# A minibinder for an aminoglycoside adenylyltransferase domain

How does a small helical protein cover a surface where leucines and tryptophans lie among histidines and arginines? It must bury the nonpolar groups while leaving the polar ones a partner or access to water. This site belongs to an aminoglycoside adenylyltransferase domain-containing protein from Saccharopolyspora shandongensis, and the binder has 79 residues.

Target: MRGPAPGRLGLDPEPDRLRAWNLDQLNGHWRSWAEKSLSRKPPRKPLLPAHHVALARVLCPPRLHCTIATGQVITKESATEYALDTFAARWHPLIRMALAHRTGEPAPGGSPEPSELPRLAGEFTLELIADADHS

Starting binder: MKKAHKKFEKIVKKGDIELVMFLVALDFALETADKKEKKEIKKAMRKVLNGAKPEKIKKEREKFQSSKVLVYAFDMFMN

Predicted complex (target, then binder):
């Protein structure tokens, strides 16, 4: 019988613990942030513009989702491709804008307006968390 | 803090992505930090906003090695 080769790319020897850790992060910090991003009560005198904070956060939950689904830890670049392959097309403009922000490139045409970004990022993250729970 | 926002926008326009992500990681931690830690985080954020060079980020990160939230945030945002 032939299975996958031993030593295949640093498989975590304790995959159930890695999955549980990632679920805890999604349901903890990331859910809390996403719910606050949907709130109409802005933080008191934030030092950073909310739309930049939202864009910077968009690609982090997909990394956690991928690890939950596949057991692999991936880069931010791989997280973009994973997210485009995994989540509905309506989220693709947000995902691509977040990649452009991460790489220092201009936002692509058709990108959401900055004023919408905290809401969209929060909604995407909550949808992602719900999907991760049904793996 | 419109002055801080303008300084942040300059860093973004310049393309200093490492500085951007360091600031975002610090901002992530502010929501769960106690008063003492918030003061230290904001102090570090103002240093970067006021002209810290990317090479100084390593020393600033080391100041937060005991904070689990910040170690996590630096990993998630900067890697």
């Amino acid at each position: 019988m032939r299975g996958p080769a031993p030593g295949r790319l640093g498989l975590d020897p304790e995959p159930d613990r890695l999955r549980a850790w990632n679920l805890d992060q999604l349901n903890g910090h990331w859910r809390s942030w996403a719910e606050k991003s949907l709130s109409r009560k802005p933080p008191r005198k934030p030092l950073l513009p909310a739309h930049h904070v939202a864009l910077a956060r968009v690609l982090c939950p997909p990394r956690l989702h991928c690890t939950i689904a596949t057991g692999q830890v991936i880069t931010k670049e791989s997280a973009t491709e994973y997210a485009l392959d995994t989540f509905a097309a309506r989220w693709h403009p947000l995902i691509r804008m977040a990649l452009a922000h991460r790489t220092g490139e201009p936002a692509p045409g058709g990108s959401p307006e900055p004023s919408e970004l905290p809401r969209l990022a929060g909604e995407f993250t909550l949808e992602l968390i719900a999907d991760a729970d049904h793996s | 803090m419109k002055k801080a926002h303008k300084k942040f926008e300059k860093i973004v326009k310049k393309g200093d992505i490492e500085l951007v992500m360091f600031l975002v990681a610090l901002d992530f931690a502010l929501e769960t930090a106690d008063k003492k830690e918030k003061k230290e985080i904001k102090k570090a954020m103002r240093k970067v906003l006021n002209g810290a060079k990317p090479e100084k980020i390593k020393k600033e990160r080391e100041k937060f090695q005991s904070s689990k939230v910040l170690v996590y945030a630096f990993d998630m945002f900067m890697n």

All structures and effects on binding come from computational prediction, not measurement. Each trial swaps binder residues in the working design, the best so far, and is compared with it.

Trial 1. F8L/F28R replaces rings that lie against target L48, P49 and H52, and against target H29, W30 and R57, respectively. The pair is predicted to weaken binding greatly. No reliable pose emerges. A positive charge beside target R57 may be responsible, but so may the lost ring at position 8.

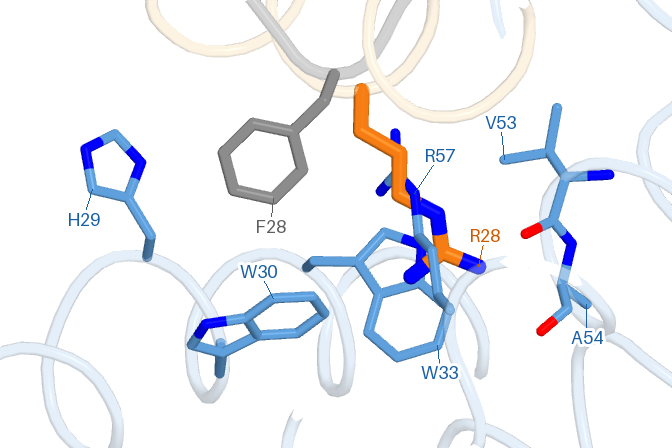
F28R, overlaid on the earlier pose near target H29, W30 and R57, with the old side chain gray, the new orange and target residues blue. Here and below, any dashes link polar atoms that lie close in one sampled model; only those that persist from model to model count as bonds in the text.

Trial 2. M21F changes a helix 2 residue resting on target A56 and R102. Predicted binding is unchanged, and the swap is set aside. The ring meets the same partners, suggesting that either nonpolar shape serves.

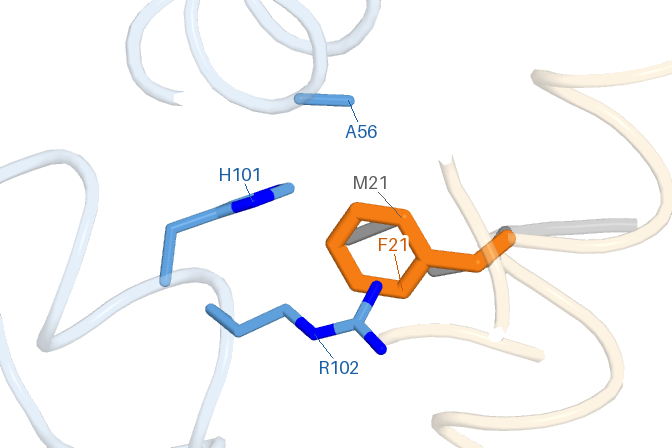
M21F beside target A56, H101 and R102.

Trial 3. M21F/V24L/M76Q/N79I combines that swap with changes at V24, on target A56; M76, on target C60, L64 and the R63 backbone; and N79, at the fringe. The set is predicted to strengthen binding and becomes the working design. L24 now reaches target L48, H52 and V53 too, Q76 lies against target W30, and I79 has no lasting contact. Fuller packing by L24 is a plausible cause, though not an isolated one.

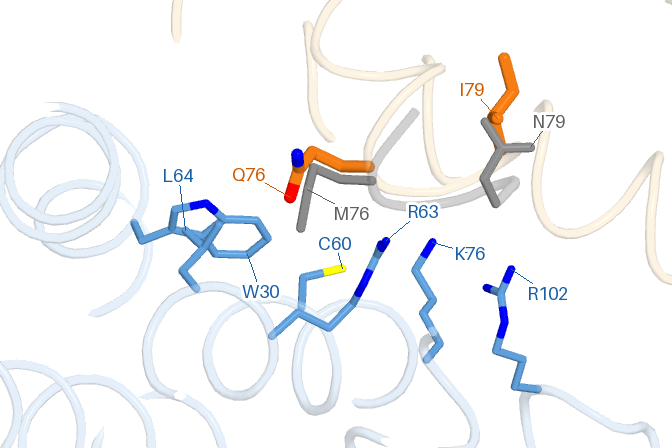
M76Q/N79I with target W30, C60, R63, L64, K76 and R102.

Trial 4. L23W enlarges a helix 2 residue that only grazes target L48. It is predicted to weaken binding sharply and is dropped. W23 settles against target L48, but binder M45 loses that contact. The bulky ring may crowd the binder's helices.

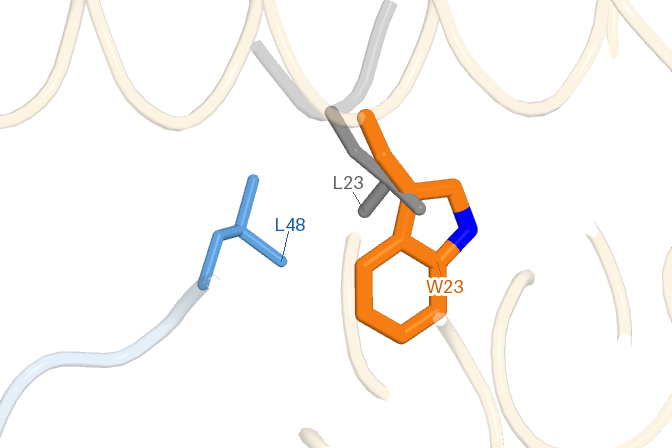
L23W next to target L48.

Trial 5. F21L removes the ring over target A56 and R102. Predicted binding holds level, and F21 stays. L21 merely brushes target R102, which binder I17 now contacts, so close packing at position 21 seems dispensable here.

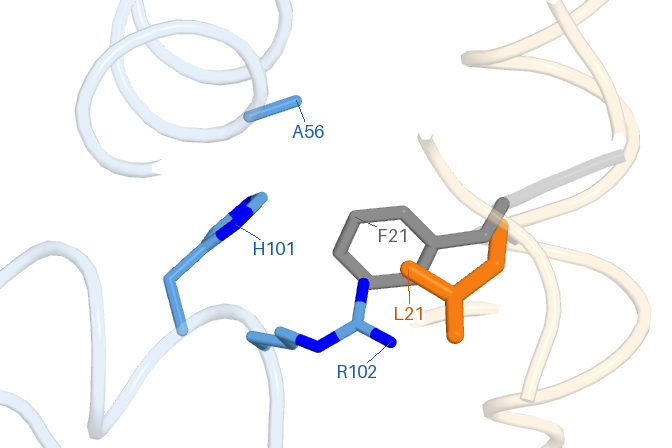
F21L near target A56, H101 and R102.

Trial 6. F28M alters the helix 2 residue facing target H29, W30 and R57. This swap is predicted to strengthen binding and is carried forward. Methionine keeps the same partners, and binder I17 gains target R102 and T103. The contacts offer no clear explanation, though a flexible, uncharged chain may fit better than a rigid ring.

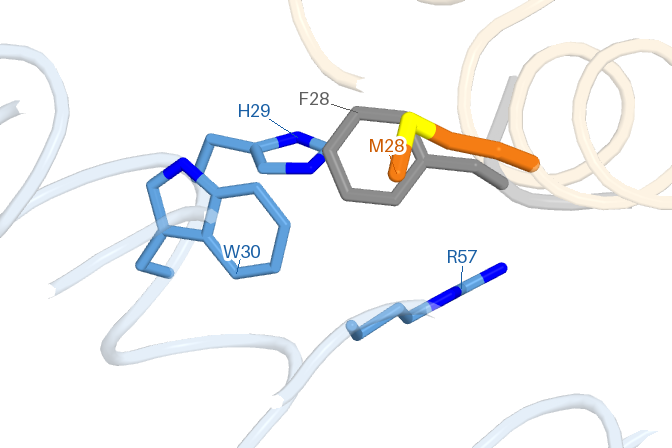
F28M against target H29, W30 and R57.

Trial 7. Y72F takes the hydroxyl from a helix 5 residue that hydrogen-bonds to target Q25 and W30. Binding is predicted to stay much the same, so Y72 remains. F72 still rests on target Q25 and H29, and a new hydrogen bond from binder Q76 to target Q25 may offset the loss.

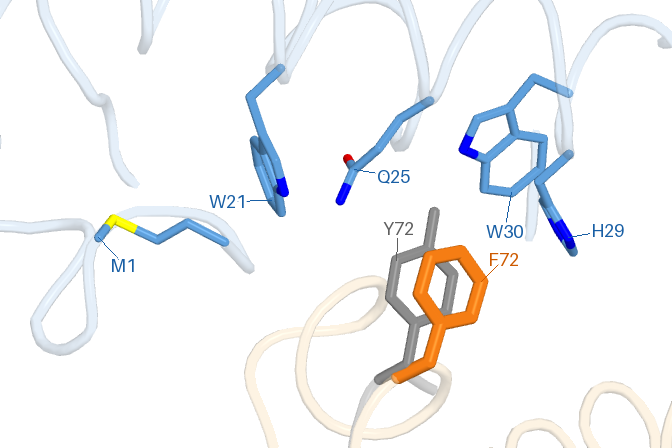
Y72F among target Q25, H29 and W30.

Trial 8. V69A/F77L shrinks two helix 5 residues: V69 skims target M1, while F77 covers target A56, R57 and C60. The pair is predicted to strengthen binding and joins the working design. A69 has no stable contact, L77 retains target A56 and a backbone hydrogen bond to target R102, and binder M78 gains target L59. Less bulk may let this helix seat better, although neither swap is tested alone.

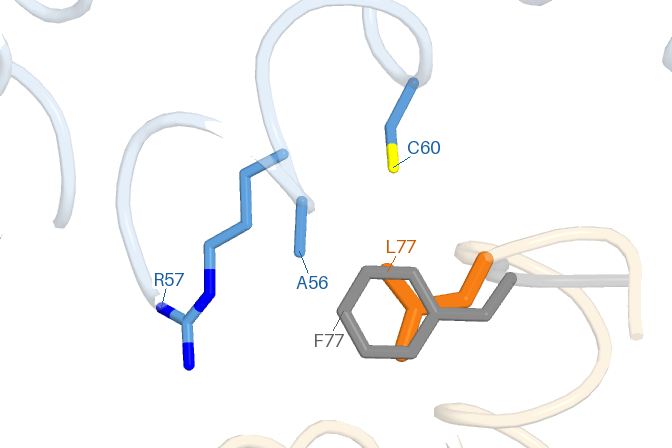
F77L beside target A56, R57 and C60.

Trial 9. I17L/T32F/D34N/L77I changes I17, on target T103 and G104; T32, at the edge of target H29; D34, without a regular partner; and L77, on target A56. Together they are predicted to weaken binding and are discarded. L17 and I77 preserve their predecessors' contacts, and F32 leans on target H29. These contacts leave the decline unexplained.

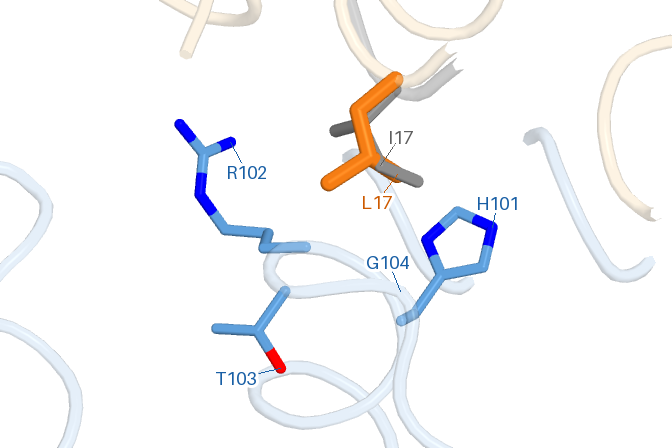
I17L near target R102, T103 and G104.

Trial 10. I17G/F21Y alters the residues covering target A56 and H101 through G104. The pair is predicted to weaken binding and is not kept. Y21 adds a hydrogen bond to target H101, but G17 loses touch with the target. Glycine may cost both packing and helix stability.

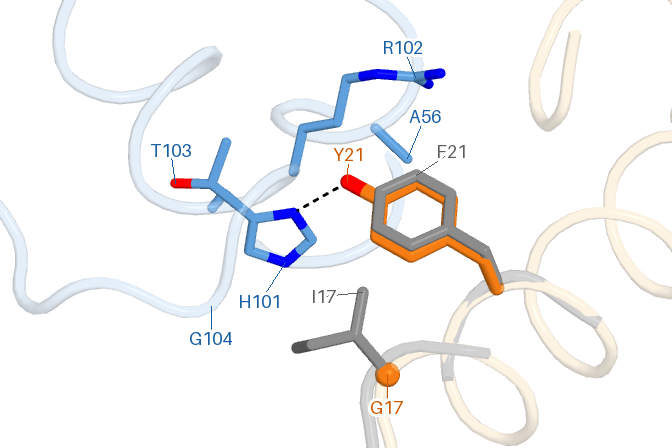
I17G/F21Y along target A56 and H101 through G104.

Trial 11. F8H/V12A/D27L/I79M changes F8 and V12, both on target H52; D27, salt-bridged to target R57; and the peripheral I79. The combination is predicted to weaken binding severely and is abandoned. H8 takes over the hydrogen bonding to target H52 from binder E9, A12 falls out of contact, and L27 meets target L47 and L48 but forfeits the salt bridge. Lost nonpolar cover and lost charge pairing could both contribute.

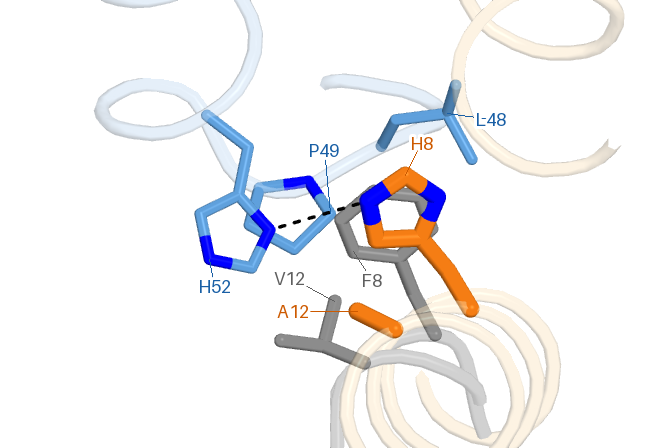
F8H/V12A facing target L48, P49 and H52.

Trial 12. I17W/Y72D replaces I17, on target T103 and G104, and Y72, on target Q25 and H29. These swaps are predicted to weaken binding, leaving the working design as it is. W17 holds only target G104, and D72 trades its old partners for a salt bridge to target R2. The new ion pair apparently cannot repay the lost packing.

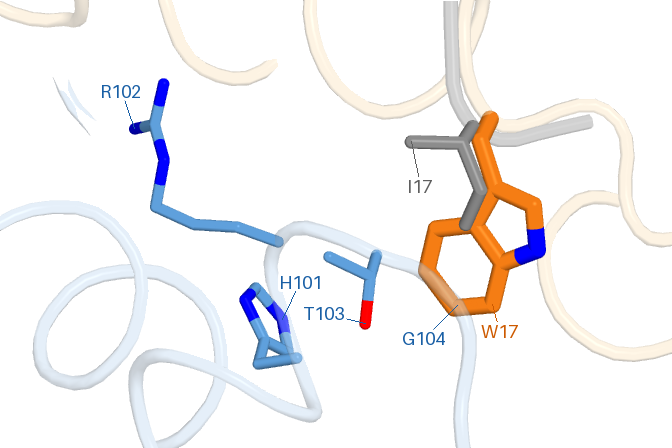
I17W beside target R102, T103 and G104.

Trial 13. A4L/L49I changes residues touching target L47 and L48, respectively. No appreciable shift in binding is predicted, and neither is adopted. L4 stays on target L47, while I49 only brushes the two leucines. This rim seems to tolerate different aliphatic shapes.

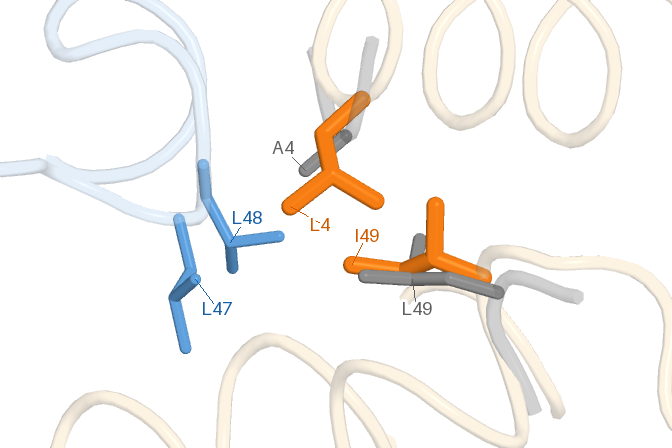
A4L/L49I around target L47 and L48.

Trial 14. E31V/I79L replaces a glutamate paired with target R57 and a terminal residue barely reaching target R102. The pair is predicted to weaken binding and is dropped. V31 rests on target H29, and L79 remains marginal. The missing salt bridge is the likelier cause, though the two swaps are not separated.

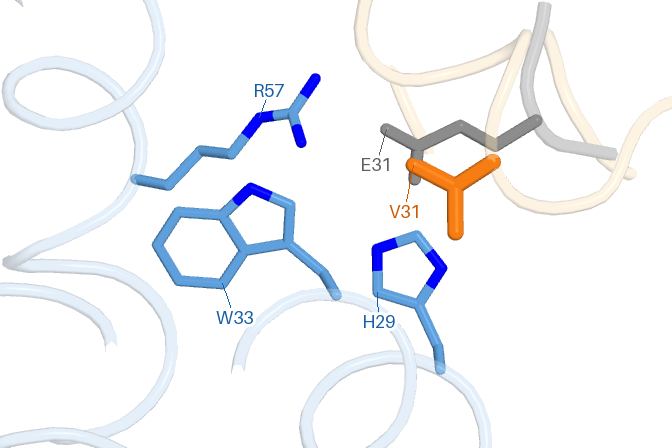
E31V near target H29, W33 and R57.

Trial 15. F21L/L24F/L49Y/K68H alters F21, on target A56, H101 and R102; L24, among target L48, H52, V53 and A56; L49, on target L48; and K68, which lacks a consistent partner. The set is predicted to weaken binding greatly and is discarded. L21 disengages, F24 exchanges target V53 for H101, and Y49 hydrogen-bonds to the target's L47 backbone. Since F21L was tolerated earlier, crowding by the new rings is a reasonable suspicion.

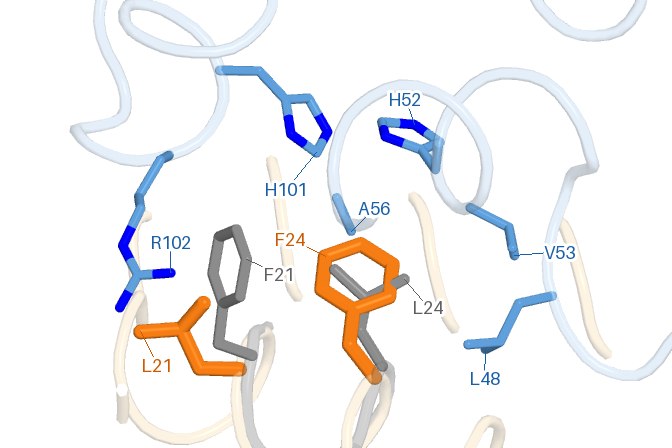
F21L/L24F with target L48, H52, V53, A56, H101 and R102.

Trial 16. D75K/L77A reverses a charge paired with target R8 and R63 and trims the leucine on target A56. It is predicted to weaken binding steeply and is not retained. K75 finds no lasting partner, while A77 touches target C60 and loses the backbone bond to target R102. Repulsion from the arginines probably compounds poorer packing.

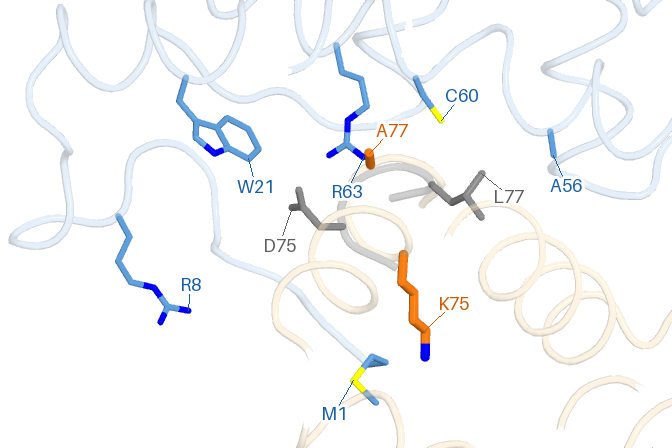
D75K/L77A with target R8, A56, C60 and R63.

Trial 17. H5Q changes a helix 1 residue that hydrogen-bonds to the backbone of target P46 and L48. Predicted binding is essentially unaffected, and H5 stays. Q5 keeps the bond to target P46 and lies on target L48 and P49, which apparently suffices.

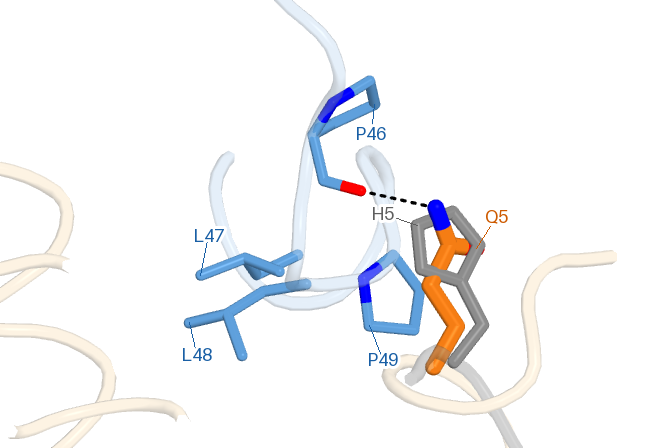
H5Q along target P46, L47, L48 and P49.

The best design is the one from trial 8, carrying M21F/V24L/F28M/V69A/M76Q/F77L/N79I. It is predicted to bind far more strongly than the start, with a confidently modelled interface.

Final binder: MKKAHKKFEKIVKKGDIELVFFLLALDMALETADKKEKKEIKKAMRKVLNGAKPEKIKKEREKFQSSKALVYAFDQLMI

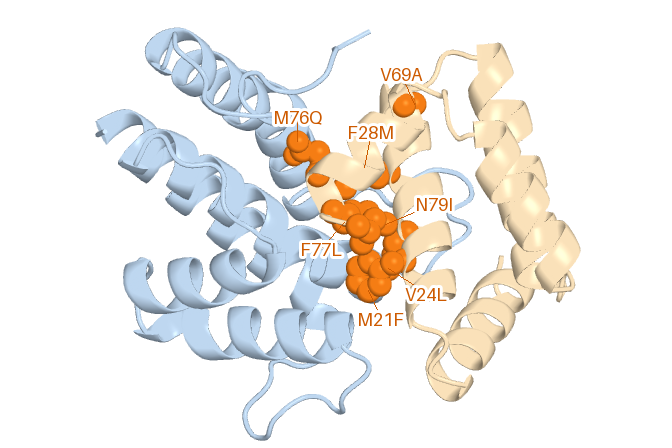
The final complex, with the target pale blue, the binder pale orange and side chains that differ from the start as orange spheres.

For this target, the predictions favor moderately sized nonpolar side chains flanked by acids. Binder F8, V12, L24 and M45 cover the patch running from target L47 to A56, with I17 on target T103 and G104 and L77 on target A56. Methionine is preferred to phenylalanine at binder position 28, beside target W30 and R57. Binder D27 and E31 pair with target R57, and D75 with target R8 and R63. Binder positions 4, 5, 21 and 49 allow some latitude, and the ring at 72 can do without its hydroxyl.

The predictions argue against tryptophan at binder position 23. More tentatively, because these swaps come in groups, they disfavor a ring at 24, glycine at 17, removing the acids and placing positive charge beside the target's arginines.